Student: The target is an HPr family phosphocarrier protein from Bacillaceae: MYEIISSDLKINKKLPITQIMALYQTVRNYDGNVYFLSNHKVIDAAKLSKLVSLMLTLNEKSSIKVVIEGQKVQNMINKVTNCCGTAAEKNQNNYKFYVNPTDTVQIL

The starting binder is a nanobody: EVQLVESGGGQVETGGSLRLSCQASGSSSEIDDYAWFRQRPGKEREFVATIDVDDGETTYGSSVKGRFTISRDNAKSTVYLQMNSLKPEDTAVYYCYAQTRYSDSWGQGTQVTVSS

Structure prediction before any mutation:
């Protein structure tokens, strides 16, 4: 079943580069897509240059939205949150829905 | 598949400069990002720099920012690392990395040795 989930993350402190690289590897190993939305930009978390740039420039108290599409998206949102450790807070009200694998959707 | 071959490593005195090159071949038109990593003696492999192939955005690890410059020549499928103001702590094997949508590729590494 192809799913989409989104969650807001509030960044409480900067991630060290080792955690950013762990997040990158987690995303690269996922059979699906992970996006971060920040300051009206959509960042593909599987793209090293953009992920590192985003995470190294985030300020404390920043909010970003994570969007995950694929399979087992609840597991994946938990993995992304865990890679952030104590640096981020997850919104308790995730938005999840199912999509037909053959449908076309626009990503903002 | 992408193949990567590094060159330009060698021995240099403290304060000197070196330029590393990495030639990509195979499916190199599919590369999204290049990066450099290094492995210092007794340490884990660490991030050095990355460049976005499309828009040229660069990001650097804190230990090299201001001294190293990553660049690319898309027509030659080549990424470079200009290393200035070298220190003994920069002694490492330097690895080229390239990613496509679906795959990661690593070079064989090139040794850089900075003598005092």
């Amino acid at each position: 079943m192809y799913e989409i989930i989104s969650s807001d993350l509030k960044i409480n402190k900067k991630l060290p580069i080792t955690q950013i690289m762990a997040l990158y590897q987690t995303v690269r190993n996922y059979d699906g897509n992970v996006y971060f939305l920040s300051n009206h930009k959509v960042i593909d978390a599987a793209k090293l240059s953009k992920l590192v740039s985003l995470m190294l420039t985030l300020n404390e108290k920043s909010s970003i939205k994570v969007v995950i599409e694929g399979q087992k998206v609840q597991n994946m949102i938990n993995k992304v949150t865990n890679c952030c450790g104590t640096a981020a807070e997850k919104n308790q009200n995730n938005y999840k829905f199912y999509v037909n694998p053959t449908d076309t959707v626009q990503i903002l | 598949e992408v193949q990567l071959v590094e060159s330009g490593g060698g021995q240099v005195e403290t304060g000197g400069s070196l330029r590393l090159s990495c030639q990509a071949s195979g499916s190199s038109s599919e590369i999204d990002d290049y990066a450099w990593f290094r492995q210092r003696p007794g340490k884990e492999r660490e991030f050095v720099a990355t460049i976005d192939v499309d828009d040229g955005e660069t990001t650097y690890g804190s230990s090299v920012k201001g001294r190293f410059t990553i660049s690319r020549d898309n027509a030659k499928s080549t990424v470079y690392l200009q290393m200035n103001s070298l220190k003994p702590e920069d002694t490492a094997v330097y690895y080229c990395y390239a990613q496509t949508r679906y795959s990661d590729s690593w070079g064989q590494g090139t040794q850089v040795t900075v003598s005092s």

How does it sit?

Tutor: Every structure and binding outcome here comes from computation, not measurement. Numbering runs sequentially along each chain, without an antibody scheme.

The nanobody covers a largely helical face. D33 in CDR1 and D52, D55 and E57 in CDR2 surround the target's K47, S49 and K50. Framework F37 and F47 cover the target's I17, M21, L48 and V52, while CDR3 reaches its Y24 and R28.

Student: Would the nanobody bind better or worse after D33F+Q99E?

Tutor: Much worse, by prediction, with no reliable placement on the target. D33 pairs with target K47 and hydrogen-bonds to S49 and nearby backbone, which phenylalanine cannot do. Q99, in CDR3, bonds to target Y24 and the backbone of A46 and L48; glutamate lacks its hydrogen-bond donor. Either edit could be responsible.

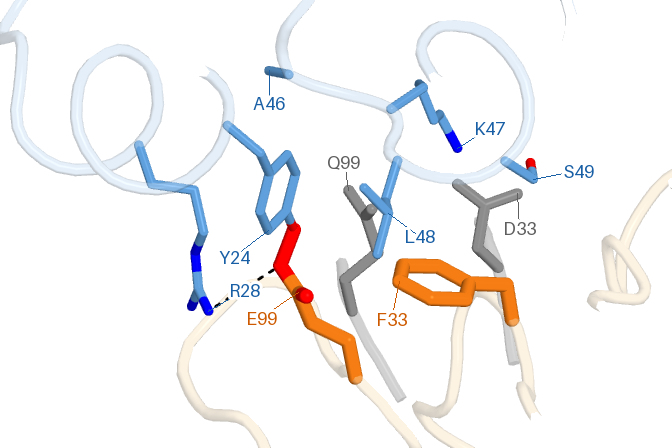
D33F+Q99E beside target Y24, R28 and A46 to S49, with old side chains gray, new ones orange and target residues blue. Here and below, any dashes link polar atoms that lie close in one sampled model; the text counts only contacts that most of the models share.

Student: Tell me whether T50N+T100D+D104T affects binding.

Tutor: It seems to: predicted binding weakens greatly, and no dependable complex emerges. T50 in CDR2 rests against target S49, while T100's backbone and D104's carboxylate hold target R28. Threonine cannot keep that salt bridge, but the three effects are inseparable.

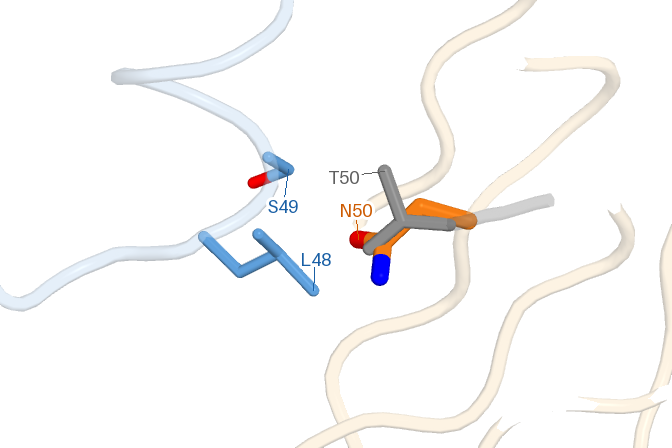
T50N beside target L48 and S49.

Student: Predict the outcome of D33I+D52Q on complex formation.

Tutor: It is predicted to be strongly disfavoured, with the docking uncertain. D33 pairs with target K47, and D52 with both K47 and K50. Neutralising both plausibly leaves those lysines short of partners. The starting design remains the incumbent.

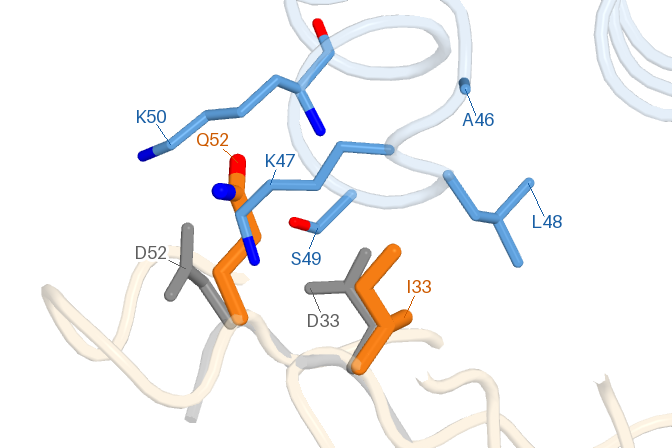
D33I+D52Q overlaid on the earlier design's placement, near target A46 to K50.

Student: Characterise the effect of Y97F+Y102V.

Tutor: Favourable: predicted binding improves, and this variant becomes the incumbent. Both edits lie in CDR3. F97 gives up tyrosine's hydrogen bond to target Y24 but still lies against Y24 and L48, and the nanobody's D104 now bonds to Y24. The ring therefore seems to matter more than the hydroxyl. Position 102 only grazes target R28 before and after, though neither edit can take sole credit.

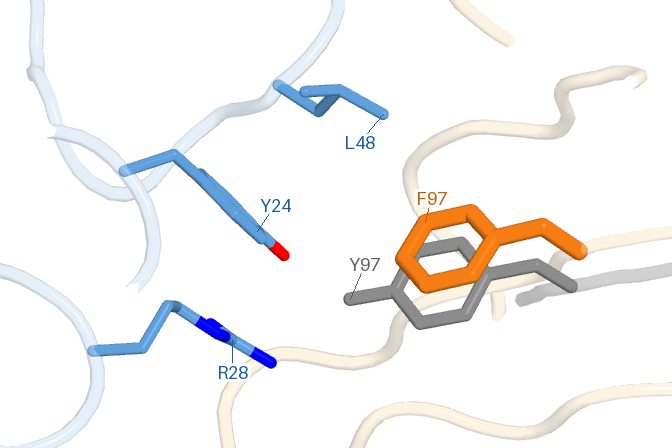
Y97F beside target Y24, R28 and L48.

Student: Briefly: D33T+E57P+R101I and binding?

Tutor: The variant is predicted to impair it severely. T33 keeps a hydrogen bond to target S49 but loses the K47 salt bridge and the backbone bonds. P57 abandons glutamate's links to target K50 and S53. I101 preserves a backbone bond to target R28, so I suspect the lost acids.

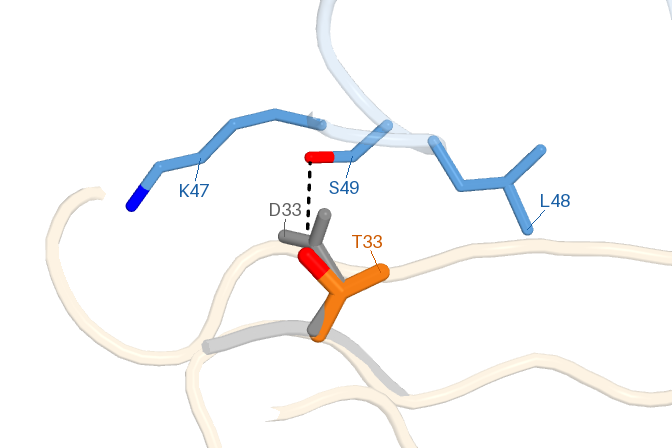
D33T beside target K47, L48 and S49.

Student: Does I51V+D52Y+E57L make the association less stable?

Tutor: Yes, far less stable in the prediction. V51 and Y52 gain backbone hydrogen bonds to target S49, and the tyrosine lies against K47 and K50. But positions 52 and 57 lose their salt bridges, and D33 loses its pairing with target K47, although the nanobody's D32 picks one up. Covering these lysines seems a poor substitute for matching their charge.

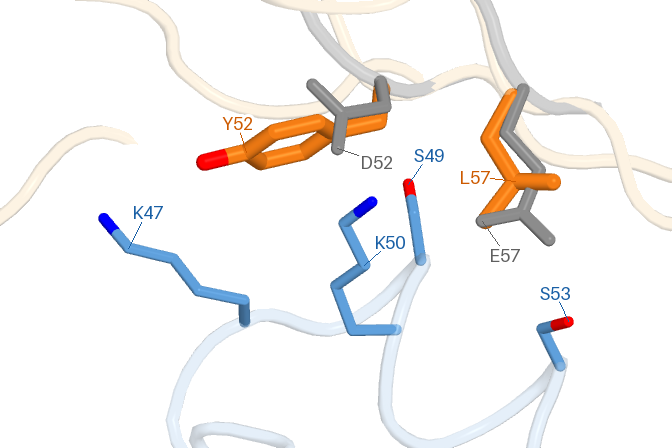
D52Y+E57L beside target K47, S49, K50 and S53.

Student: Would binding be better or worse after D52N+Q99R?

Tutor: Worse, the prediction says. N52 bonds to target S49 but forms no salt bridges, and D33's bridge to K47 disappears too. R99 keeps the bond to target A46's backbone, loses those to Y24 and L48, and brings positive charge close to R28. Both edits may cost something.

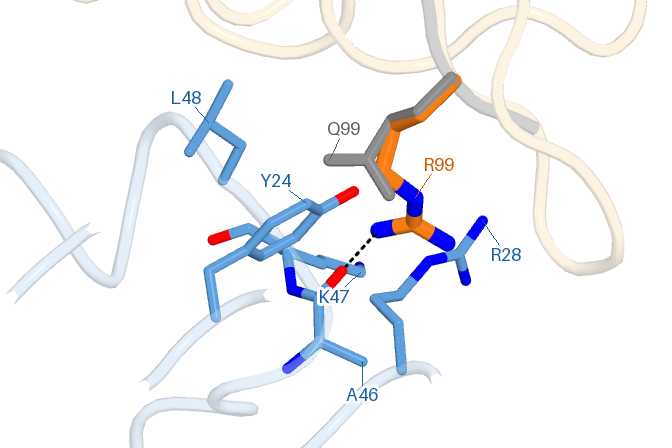
Q99R beside target Y24, R28, A46, K47 and L48.

Student: Tell me whether E57F+T100S affects binding.

Tutor: It appears to: modelled binding weakens sharply. F57 leans on target S53, replacing a hydrogen bond there and a salt bridge to K50. S100 retains the backbone bond to target R28, which points toward position 57. Framework F37 also loses contact with target L48.

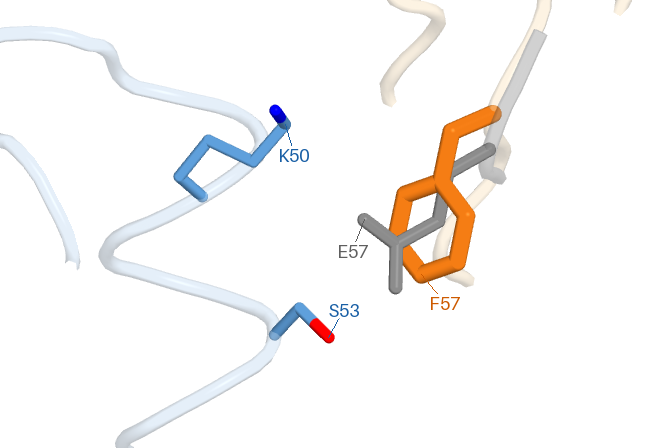
E57F beside target K50 and S53.

Student: Predict the outcome of D33E+F97W on complex formation.

Tutor: It is predicted to be heavily disfavoured. E33 keeps the charge and the hydrogen bonds around target S49, yet loses the K47 salt bridge. W97 still touches target Y24 and L48, but the nanobody's D32, Q99 and S103 lose bonds to target K47, L48 and R28, respectively. Perhaps the larger side chains disturb a close fit.

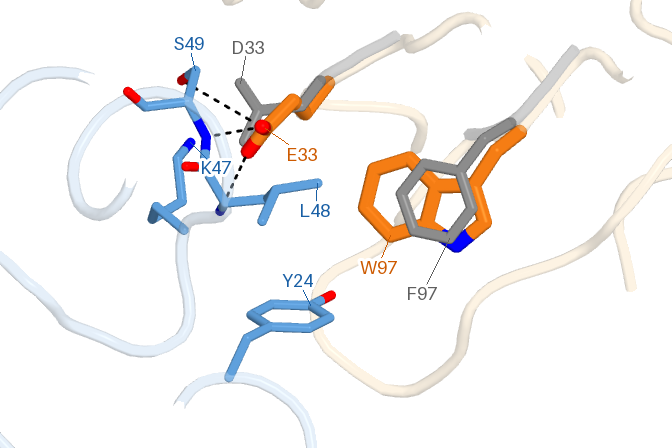
D33E+F97W beside target Y24, K47, L48 and S49.

Student: Characterise the effect of D33K+E57R.

Tutor: Very unfavourable: predicted binding suffers, and no trustworthy arrangement is found. The acids that paired with target K47 and K50 both turn positive, so repulsion is a likely explanation.

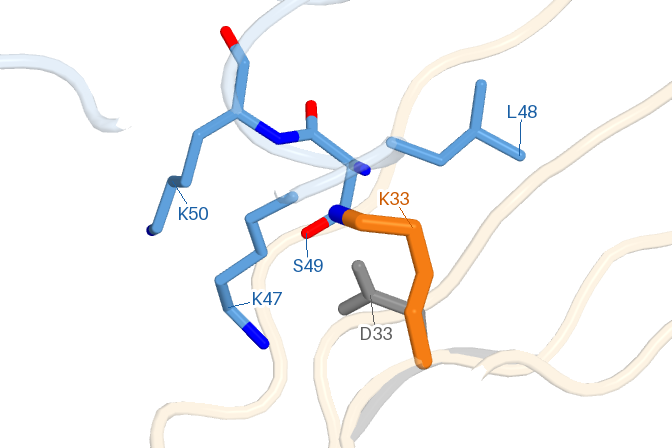
D33K overlaid on the earlier design's placement, near target K47 to K50.

Student: Briefly: T50F+D52N+T100S?

Tutor: A large predicted impairment, without a credible docking. N52 cannot pair ionically with the target's lysines, and F50 puts a bulky ring where threonine met target S49. D52N and T100S each appeared in variants that still docked, so crowding by F50 is plausible but unproven.

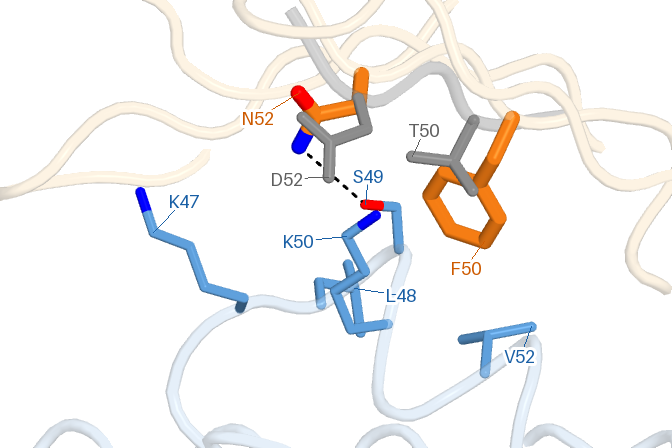
T50F+D52N beside target K47 to K50 and V52.

Student: Does F97Y+Q99E make the association less stable?

Tutor: Yes, much less by prediction, with no settled binding mode. Tyrosine at 97 was compatible with the starting complex, so suspicion falls on Q99E. Glutamine's amide can donate hydrogen bonds to the target backbone around A46 and L48, whereas a carboxylate cannot.

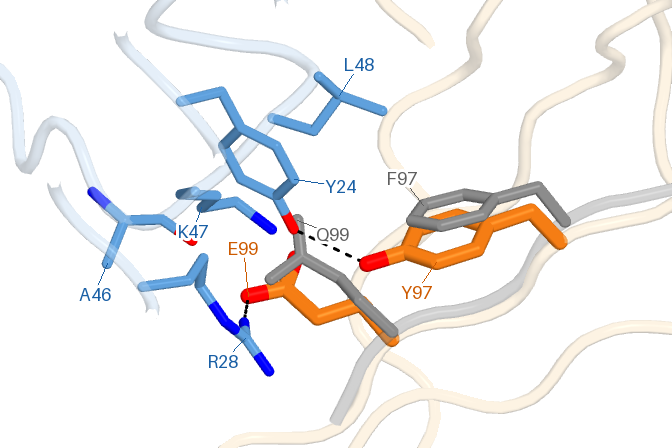
F97Y+Q99E beside target Y24, R28, A46, K47 and L48.

Student: Better or worse after T59V+Q99G+D104E?

Tutor: Far worse, as modelled. V59 in CDR2 keeps contact with target V52 and adds S53. However, G99 loses glutamine's hydrogen bonds, and E104 only brushes target Y24 and R28, which aspartate held. D33 also loses target K47 as a salt-bridge partner. New bridges, from the nanobody's D54 and R101 to target K47 and D44, apparently fail to compensate.

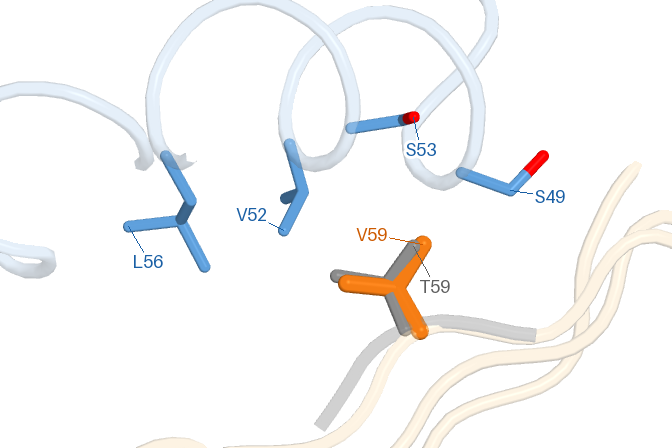
T59V beside target S49, V52, S53 and L56.

Student: Tell me whether D55Y+D104W affects binding.

Tutor: It seems to: predicted binding falls steeply, and the complex cannot be placed with confidence. D55 paired with target K50, and D104 with R28 while bonding to Y24. Both acids give way to large rings; lost charge or added bulk at either site might explain it.

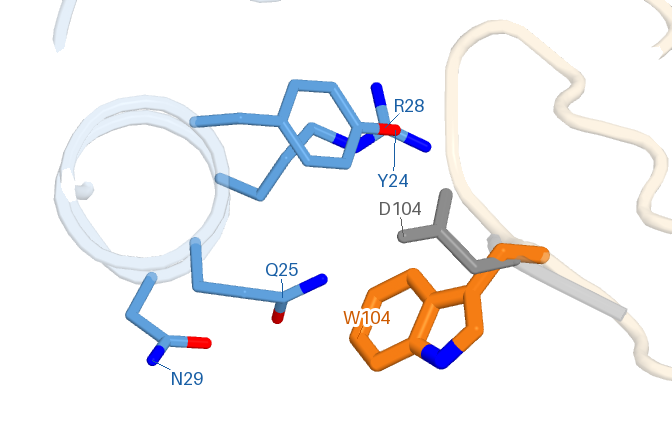
D104W overlaid on the earlier design's placement, near target Y24, Q25, R28 and N29.

Student: Predict the outcome of D33N+E57A on complex formation.

Tutor: It is predicted to be disfavoured. N33, though shaped like aspartate, merely touches target S49, without the salt bridge or hydrogen bonds. A57 has no lasting contact where glutamate held target K50 and S53. The nanobody's D54 pairs with target K47, perhaps softening the loss.

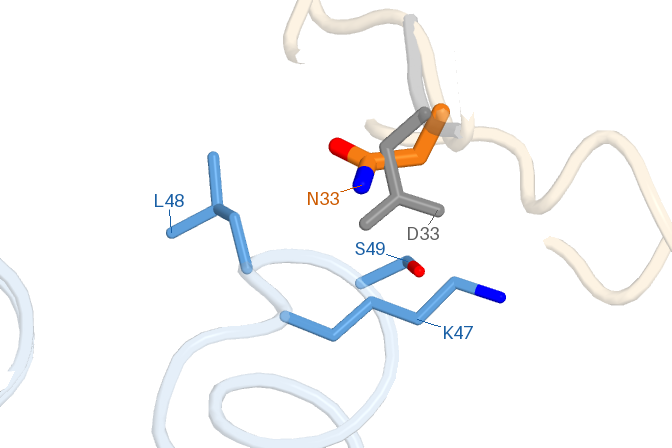
D33N beside target K47, L48 and S49.

Student: Characterise the effect of D32T+S103Q+D104Y.

Tutor: Favourable: predicted binding improves, giving a new incumbent. Y104 trades a salt bridge to target R28 and a hydrogen bond to Y24 for close contact with both. An aromatic ring can suit arginine and tyrosine neighbours. Q103 keeps the backbone bond to target R28, while T32 in CDR1 loses its backbone bond to K47.

Elsewhere, framework F47 gains target L56, D33 loses its bond to L48's backbone, and T59 leaves V52. Y104 is a tempting explanation, but no variant isolates it.

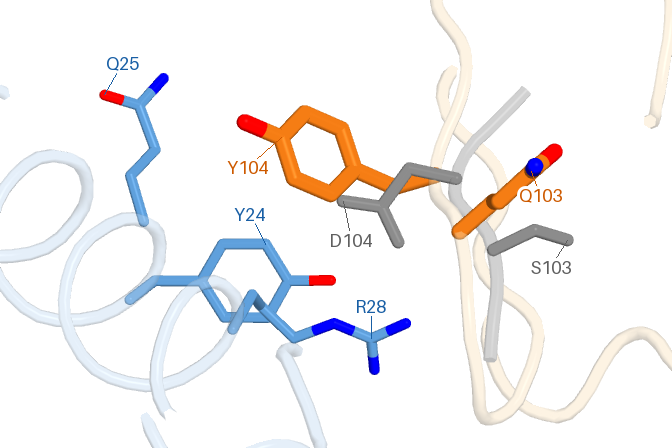
S103Q+D104Y beside target Y24, Q25 and R28.

Student: Briefly: D33E+T100K?

Tutor: Predicted binding is badly impaired, with no convincing placement. E33 lengthens the side chain fitted against target K47 and S49, and K100 adds positive charge where the backbone meets target R28. Either could be at fault.

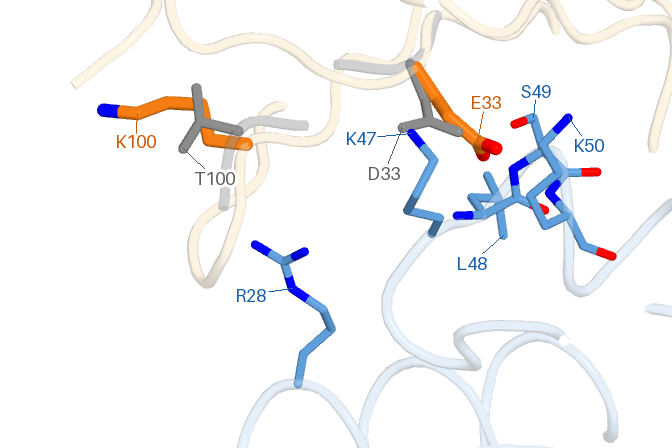
D33E+T100K overlaid on the earlier design's placement, near target R28 and K47 to K50.

Student: Which design is best overall?

Tutor: The one carrying D32T+Y97F+Y102V+S103Q+D104Y, which has a confidently modelled interface and is predicted to bind far better than the start.

Its sequence is: EVQLVESGGGQVETGGSLRLSCQASGSSSEITDYAWFRQRPGKEREFVATIDVDDGETTYGSSVKGRFTISRDNAKSTVYLQMNSLKPEDTAVYYCFAQTRVQYSWGQGTQVTVSS

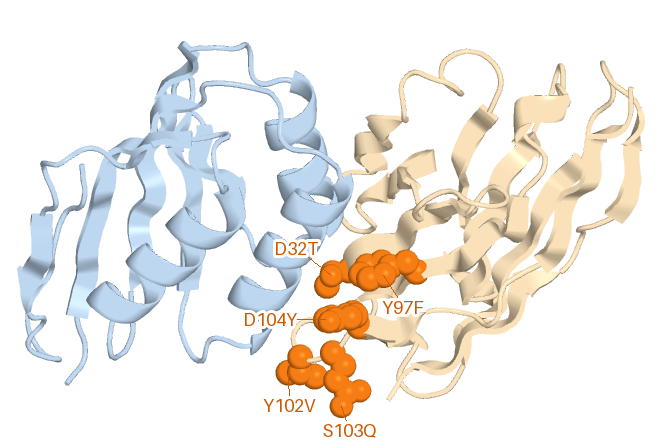
The whole final complex, with the target pale blue, the binder pale orange and side chains differing from the start as orange spheres.

Student: What does this target want from a binder?

Tutor: The predictions favour acids at nanobody positions 33, 52, 55 and 57, facing the target's K47 and K50. Aspartate at 33 appears especially well fitted, since it also bonds to target S49. Every variant changing one of these acids fares worse, though always with other edits present.

They also favour glutamine at 99 for bonding to target Y24 and nearby backbone, and a compact residue at 50 against S49. Phenylalanines at 37, 47 and 97 cover the hydrophobic surface, although the framework pair is never varied. Target R28 is held by the CDR3 backbone at 100, 101 and 103, and tyrosine at 104 can replace the acid beside it.

The predictions argue against neutralising or reversing the acidic cluster, lengthening D33, or putting a charge at 99. Extra bulk at 50 and tryptophan at 97 or 104 also appear only in variants predicted to bind much worse.